Minibinder design against a spider XLR/SYCP3/FAM9 domain-containing protein

The target is an XLR/SYCP3/FAM9 domain-containing protein from Araneidae.

Target sequence: MEGKEKAVEVFKSEFYTMAQQATDELKKMKQVEEKIENLLKLKEKGKEKERKAYFLQLQEFKKLNEEFSKGMHDLELNQSKQCAEVLDELRRDISQLQKKILVETQQKEMGNIRKHLKQSLF

Starting binder: GGGGGEEEEEEEEELRELIEKYIEILERLEAQLLETAEKARRLIEEFEDDEDDEEAREIIANARSTIAKAEAGAAIARELIALLS

Predicted complex (target, then binder):
Amino acid sequence: MEGKEKAVEVFKSEFYTMAQQATDELKKMKQVEEKIENLLKLKEKGKEKERKAYFLQLQEFKKLNEEFSKGMHDLELNQSKQCAEVLDELRRDISQLQKKILVETQQKEMGNIRKHLKQSLF
Amino acid sequence: GGGGGEEEEEEEEELRELIEKYIEILERLEAQLLETAEKARRLIEEFEDDEDDEEAREIIANARSTIAKAEAGAAIARELIALLS
Repeated sequence: MEGKEKAVEVFKSEFYTMAQQATDELKKMKQVEEKIENLLKLKEKGKEKERKAYFLQLQEFKKLNEEFSKGMHDLELNQSKQCAEVLDELRRDISQLQKKILVETQQKEMGNIRKHLKQSLF
Repeated sequence: GGGGGEEEEEEEEELRELIEKYIEILERLEAQLLETAEKARRLIEEFEDDEDDEEAREIIANARSTIAKAEAGAAIARELIALLS
């Protein structure tokens, strides 16, 4: 019982963190899109004479593009790895719970609980 | 033991809801990445005839980098969604 409750708490914390990180990346991508849109608008209006506005938007696009590249690299390395590790821990915890229940007469009840949890997560 | 089963189901439902929320965020991120890549392609199209201009070349180079990273990120988001689904 303690092992199952601790495992669920760990999974909740890890997925909450991953969700928050993904939300931050979404916000960054909306900023990148905004700068692209501003550059398109300046070009469409034929305002190349407004060099100051054009230069400022280009500078912001370059800054956000670098931050975006770091965000995508972090997404690949951190969230993919963390998600795989969380799933591996869940699989191991289910296996350990099955072995514990084997000694007791309520093997079906705990098996149903684990099956329900697995279905809920995957 | 009577009450323990209901409390465990409530916690399992909370965990599932959190995972579904994360999946929804990943779906929005995938869509935004692909939309940004599309707009970056339009940026290249608008500036490709100005390749003698150093600033236009910088815009095109950054747009190409954006497209490459956005499409790679969208593929990663799709893989995470598939893993969690």

All structures and binding effects described here are computed predictions, not measurements.

1. The predicted effect of Glu8Trp + Glu12Ile + Glu14Gln + Ala70Phe on binding is detrimental relative to the starting binder, the first parent. In the parent's first helix, Glu8 and Glu14 form salt bridges with target Lys4 and Lys12, and Glu12 hydrogen-bonds to target His116. Binder Ala70, in the second helix, grazes target Phe68. The variant cannot be placed reliably, so lost charge pairing and added bulk are only possible causes.

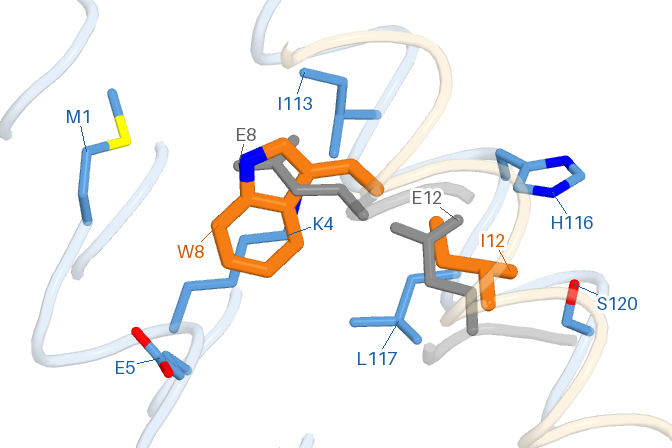
Glu8Trp and Glu12Ile laid onto the parent's pose near target Lys4, His116 and Leu117, with old side chains gray, new ones orange and target residues blue. The close-ups each come from a single predicted structure, whose polar contacts are dashed; the description keeps to bonds found in a majority of the models.

2. Predicted binding with Glu35Arg improves greatly. In the first helix, binder Glu35 holds a negative charge close to target Glu33, whereas arginine lies against that residue and forms a salt bridge. Turning repulsion into attraction probably explains the gain, and this variant becomes the parent.

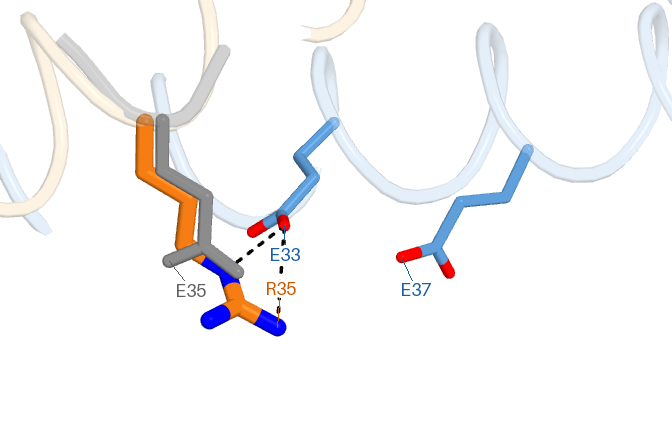
Glu35Arg with target Glu33 and Glu37.

3. Modelled binding by the Tyr22Gln + Arg28Glu + Asn62Gln variant trails that of the parent. Binder Tyr22, in the first helix, rests against target Phe15, Met18 and Ala19 and hydrogen-bonds to target Gln79. Glutamine bonds to the backbone of target Ala19 but loses target Phe15 and Gln79. Binder Glu28 gains a salt bridge to target Lys30, and binder Gln62 reaches target Asn65. Losing the aromatic ring may outweigh these additions.

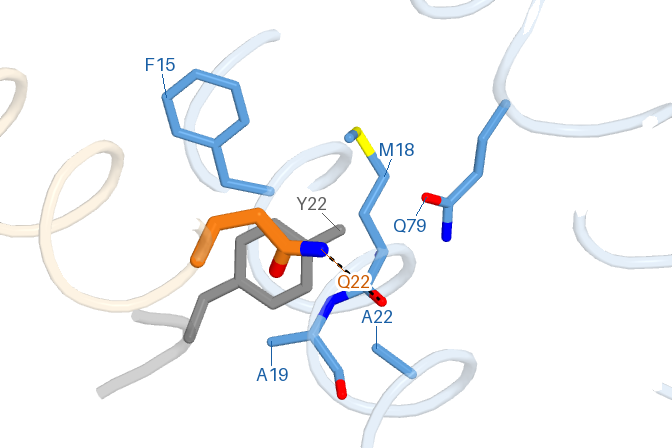
Tyr22Gln with target Phe15, Met18, Ala19 and Gln79.

4. The Asn62Gln variant is predicted to perform on par with the parent, which stays. Both amides sit against target Phe61 and Lys62 from the second helix, and glutamine adds a hydrogen bond to target Asn65 without evident benefit. This points to the other swaps as the trouble in variant 3.

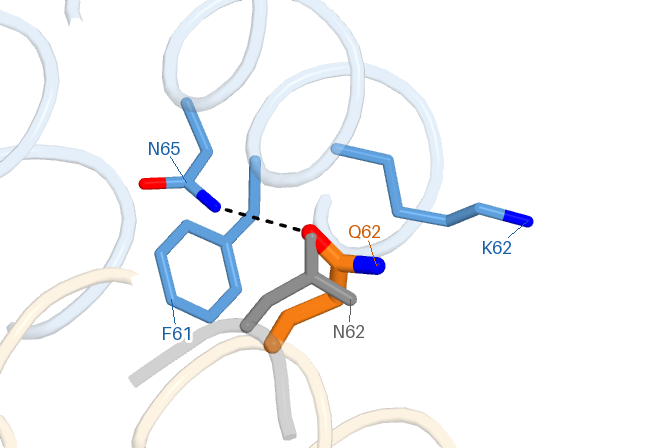
Asn62Gln with target Phe61, Lys62 and Asn65.

5. For Tyr22Gln + Thr66Ala + Gly73Ala, computed binding is much lower. The swaps remove the tyrosine ring and the threonine hydroxyl that bonds to target Asn65, and add a methyl group near target Met72. No dependable pose emerges to explain the result, though a second setback involving Tyr22Gln suggests that the ring matters.

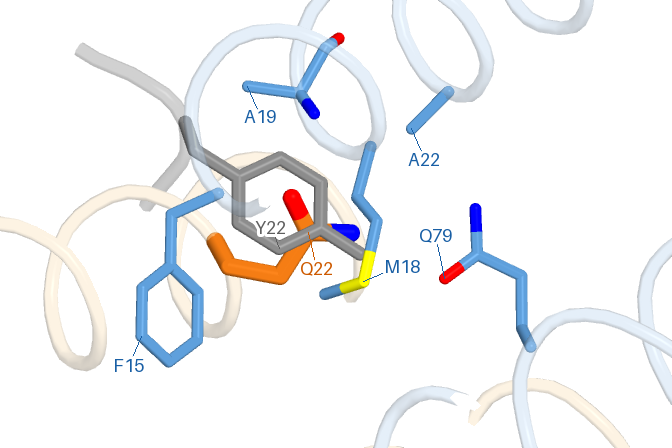
Tyr22Gln with target Phe15, Met18, Ala19, Ala22 and Gln79.

6. The predicted effect of Leu18Val + Arg28Glu + Glu55Ile + Lys69Gln on binding is favorable, making this the parent. Binder Val18 keeps target Phe15 and Tyr16 but releases target Lys12, and binder Glu28 only skims target Leu26. In the second helix, Ile55 gives up salt bridges to target Lys47 and Arg51 and contact with target Tyr54 and Leu58, leaning on that arginine instead. Binder Gln69 stays against target Phe68 and adds hydrogen bonds to the side chain and backbone of target Ser69. Those bonds may help, but no swap is isolated.

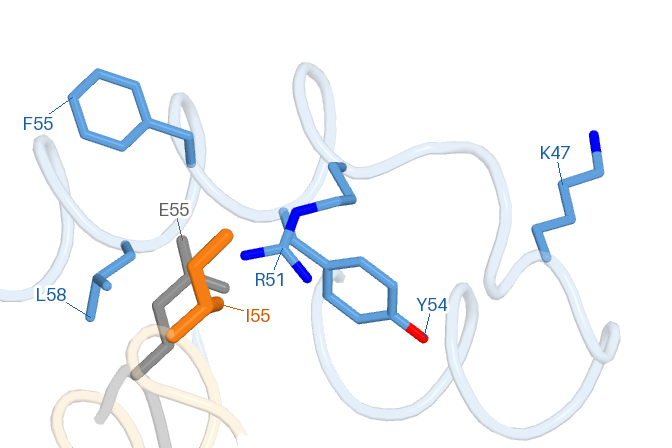
Glu55Ile with target Lys47, Arg51, Tyr54 and Leu58.

7. Modelled binding with Glu11Ser holds, and the parent is unchanged. Binder Glu11, early in the first helix, touches the similarly charged target Glu5, while serine hardly reaches the target. Relief of repulsion may be offset by lost contact, and unlike in variant 2, no salt bridge results.

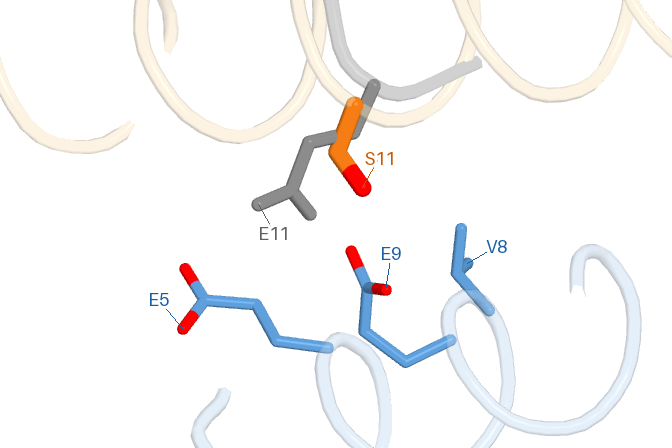
Glu11Ser with target Glu5, Val8 and Glu9.

8. Predicted binding by the Asp53Phe + Ala63Ile + Leu84Ile variant falls far behind that of the parent. Asp53, in the binder's loop, pairs with target Arg51. In the second helix, Ala63 brushes target Phe61, and binder Leu84 nestles against target Phe15, Cys83 and Leu87. None of the replacements keeps a steady contact. The binder shifts, and its Arg35 and Asp50 lose their salt bridges, so the damage appears to spread beyond the swapped sites.

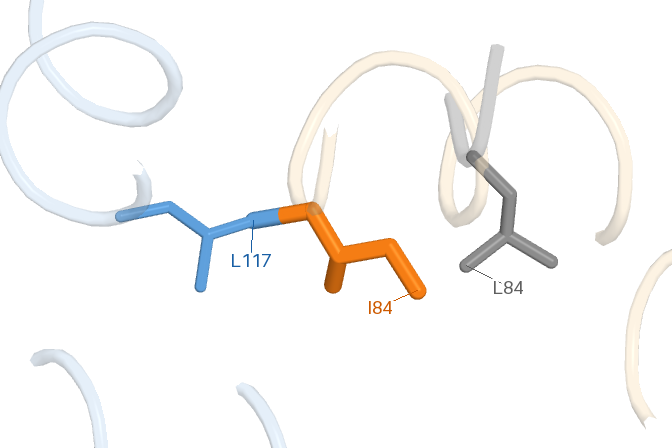
Leu84Ile with target Leu117, the parent laid onto the variant's pose.

9. Against the target, the Leu33Ile + Asn62Gln + Ile76Glu variant is predicted to perform better than the parent and replaces it. Binder Ile33, in the first helix, keeps target Phe68 but loses target Met29, while binder Gln62 adds target Leu58. Binder Glu76, in the second helix, leaves target Met72 and sits near the like charge of target Glu76. These contacts do not readily explain the gain. It may be indirect, since binder Tyr22 picks up target Ala22 and Leu75, and binder Thr36 hydrogen-bonds to the backbone of target Met29.

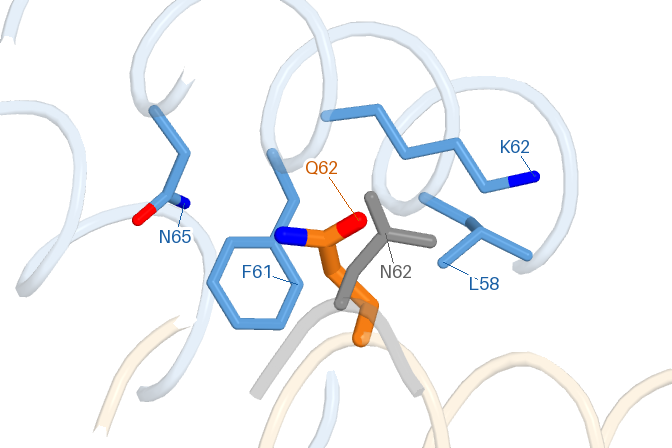
Asn62Gln with target Leu58, Phe61, Lys62 and Asn65.

10. For Glu13Arg + Gln32Ala + Asp50Asn + Thr66Ala, computed binding is higher, and all four swaps carry forward. Binder position 13 makes no lasting contact either way. The other swaps remove, respectively, a hydrogen bond to target Glu33 along with nearby packing, a salt bridge to target Lys43, and a hydrogen bond to target Asn65, though binder Ala66 still touches target Phe61. The benefit may lie elsewhere, as binder Leu15, Tyr22 and Arg42 gain target Phe15, Cys83 and Leu40, respectively.

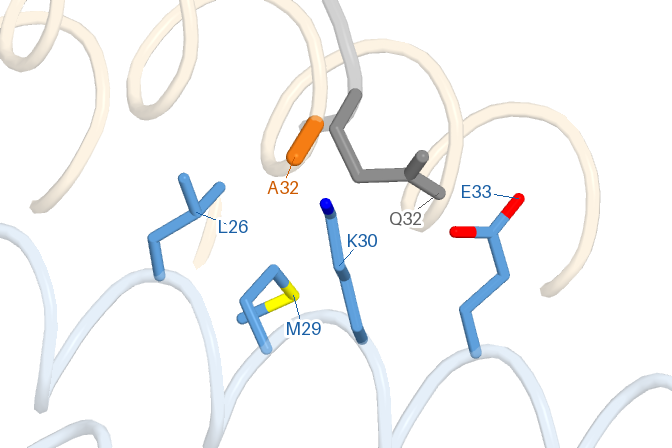
Gln32Ala with target Leu26, Met29, Lys30 and Glu33.

11. The predicted effect of Ile25Val on binding is neutral, so isoleucine stays. This first-helix side chain covers target Ala19 and Ala22, whereas valine covers target Ala22 and Thr23. The patch seems to accept either branched hydrophobic residue.

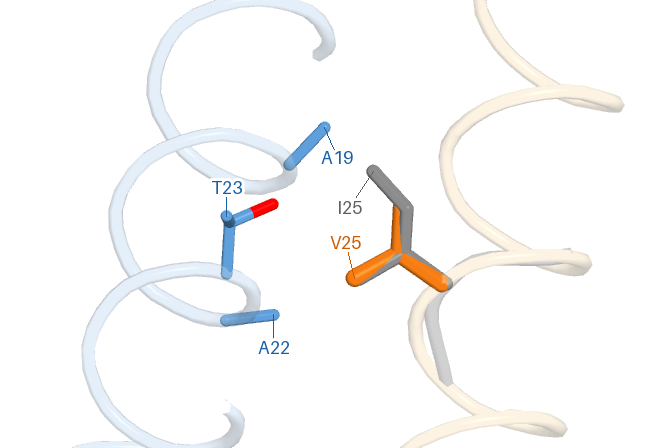
Ile25Val with target Ala19, Ala22 and Thr23.

12. Modelled binding with Val18Leu + Gln62Phe + Gln69Lys worsens sharply. Binder Leu18 regains target Lys12, and binder Phe62 meets target Leu58, Phe61 and Lys62, just as glutamine does. Binder Lys69 trades a hydrogen bond to target Asn65 for a salt bridge to target Glu66. The contacts leave so large a drop unexplained, although two of the swaps undo parts of variant 6.

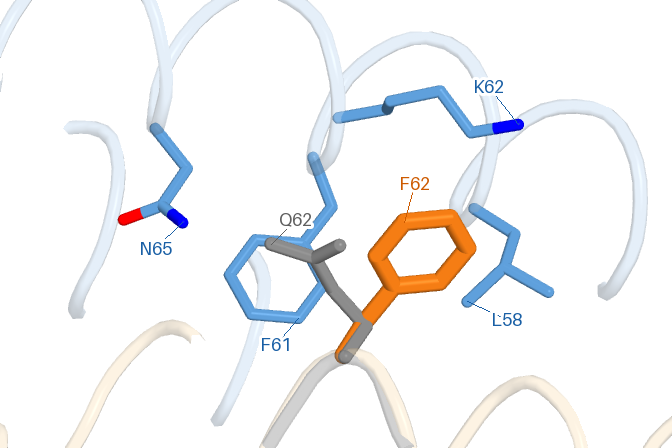
Gln62Phe with target Leu58, Phe61, Lys62 and Asn65.

13. Computed binding by the Thr36Ile + Ala40Gly + Ile59Gln variant trails the parent's by a wide margin. In the first helix, Ile36 keeps target Met29 and Glu33 and adds target Val32 and Phe68, while binder position 40 remains at the edge of target Ile36. In the second helix, Gln59 leaves target Leu58 for target Phe61, Lys62 and Asn65. Despite the added contacts, glycine may weaken the helix, and glutamine may be too polar for an isoleucine site.

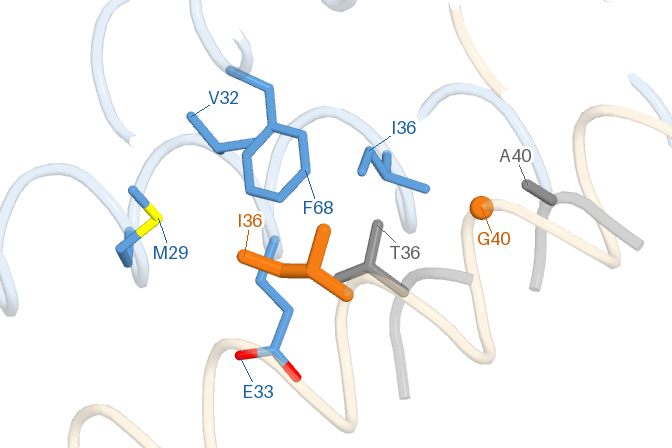
Thr36Ile and Ala40Gly with target Met29, Val32, Ile36 and Phe68.

14. The Thr36Ile + Ala66Ser + Glu76Gln + Leu80Pro variant is predicted to perform far worse than the parent. Binder Ile36 broadens its contacts as before, but the second helix loosens its hold. Binder Ser66 leaves target Phe61, binder Gln76 loses the parent's hydrogen bond to target His73, and binder Pro80 gives up target Glu76, Gln79 and Ser80. Proline disrupts helices and is a likely culprit, though Thr36Ile now features in two large losses.

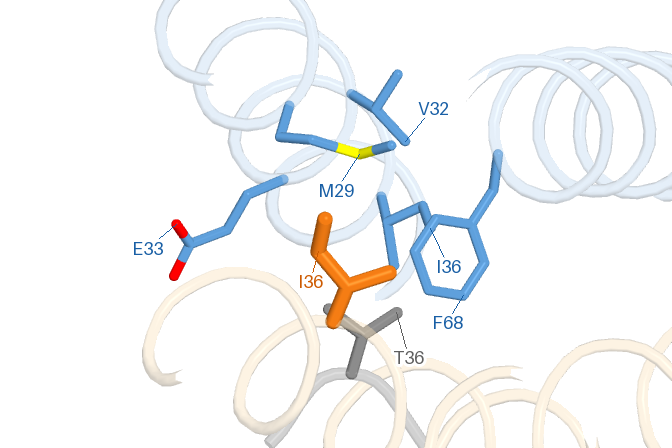
Thr36Ile with target Met29, Val32, Glu33 and Phe68.

15. For Glu28Ile + Thr36Ser + Glu58Gln + Ala66Met, expected binding is much lower. Binder Ile28 settles on target Leu26, binder Gln58 hydrogen-bonds to target Lys62, and binder Met66 extends beyond target Phe61 to target Met29, Val32, Ile36 and Asn65. Meanwhile, binder Ser36 and Arg35 lose their packing against target Glu33. Methionine may crowd this region, or threonine's methyl group may be missed.

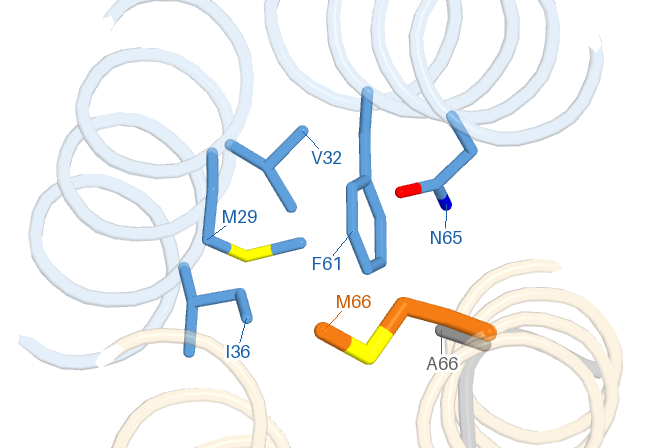
Ala66Met with target Met29, Val32, Ile36, Phe61 and Asn65.

16. The predicted effect of Glu14Pro + Ile19Asn + Lys39Arg on binding is strongly detrimental. In the parent's first helix, Glu14 pairs with target Lys12, Ile19 rests on target Phe15, and Lys39 bridges target Glu33 and Glu37. The variant has no trustworthy pose. Arginine preserves the charge, so a proline in the helix and a polar residue facing phenylalanine seem the likelier causes.

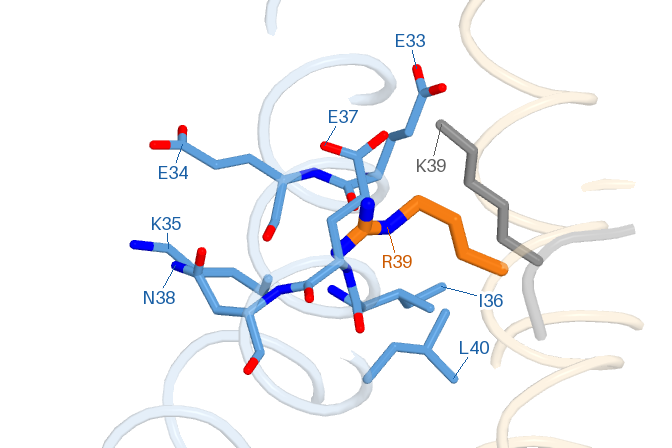
Lys39Arg laid onto the parent's pose near target Glu33, Ile36, Glu37 and Leu40.

The best design overall is variant 10, which also inherits the swaps of variants 2, 6 and 9. It is predicted to bind far better than the starting binder, with a confidently modelled interface.

Final binder: GGGGGEEEEEEERELREVIEKYIEILEELEAAILRTAEKARRLIEEFEDNEDDEIAREIIAQARSAIAQAEAGAAEARELIALLS

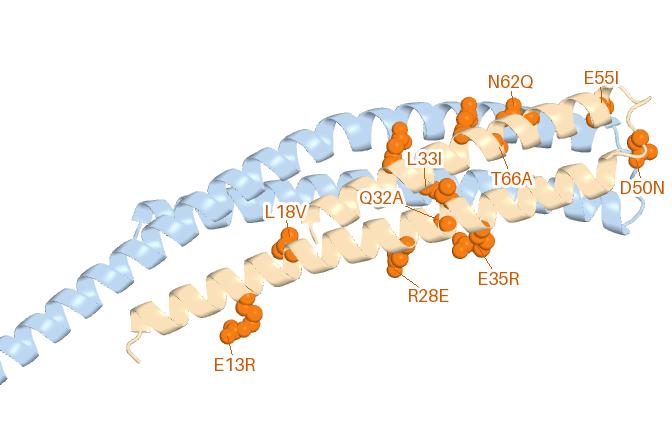
The final complex, with the target pale blue, the binder pale orange and side chains that differ from the start as orange spheres.

The predictions favor a binder that lays a long hydrophobic stripe along the target's helices. At one end, binder Leu15, Val18, Ile19, Tyr22 and Leu84 gather around target Phe15, with tyrosine also hydrogen-bonding to target Gln79. The stripe continues through isoleucine or valine at binder position 25, then binder Leu29, Ile33 and Thr36. At the far end, binder Leu43, Phe47 and Ile59 meet the patch formed by target Leu40, Tyr54, Leu58 and Phe61.

The clearest preference is for positive charge opposite target Glu33 and Glu37, supplied by binder Arg35 and Lys39. Glu35Arg is the only swap predicted to help on its own. On the second helix, the favored designs have an amide at position 62, glutamine at 69 near target Asn65 and Ser69, and alanine or threonine at 66.

The cautions are less certain because they come from combined swaps. The predictions disfavor proline or glycine introduced into the helices, polar replacements at binder positions 19, 22 and 59, and bulky hydrophobic residues at 62, 63, 66 and 70. They also favor keeping binder Thr36 and the salt bridges from binder Glu14 and Asp53 to target Lys12 and Arg51. Extra contacts alone are a poor guide to predicted binding on this target.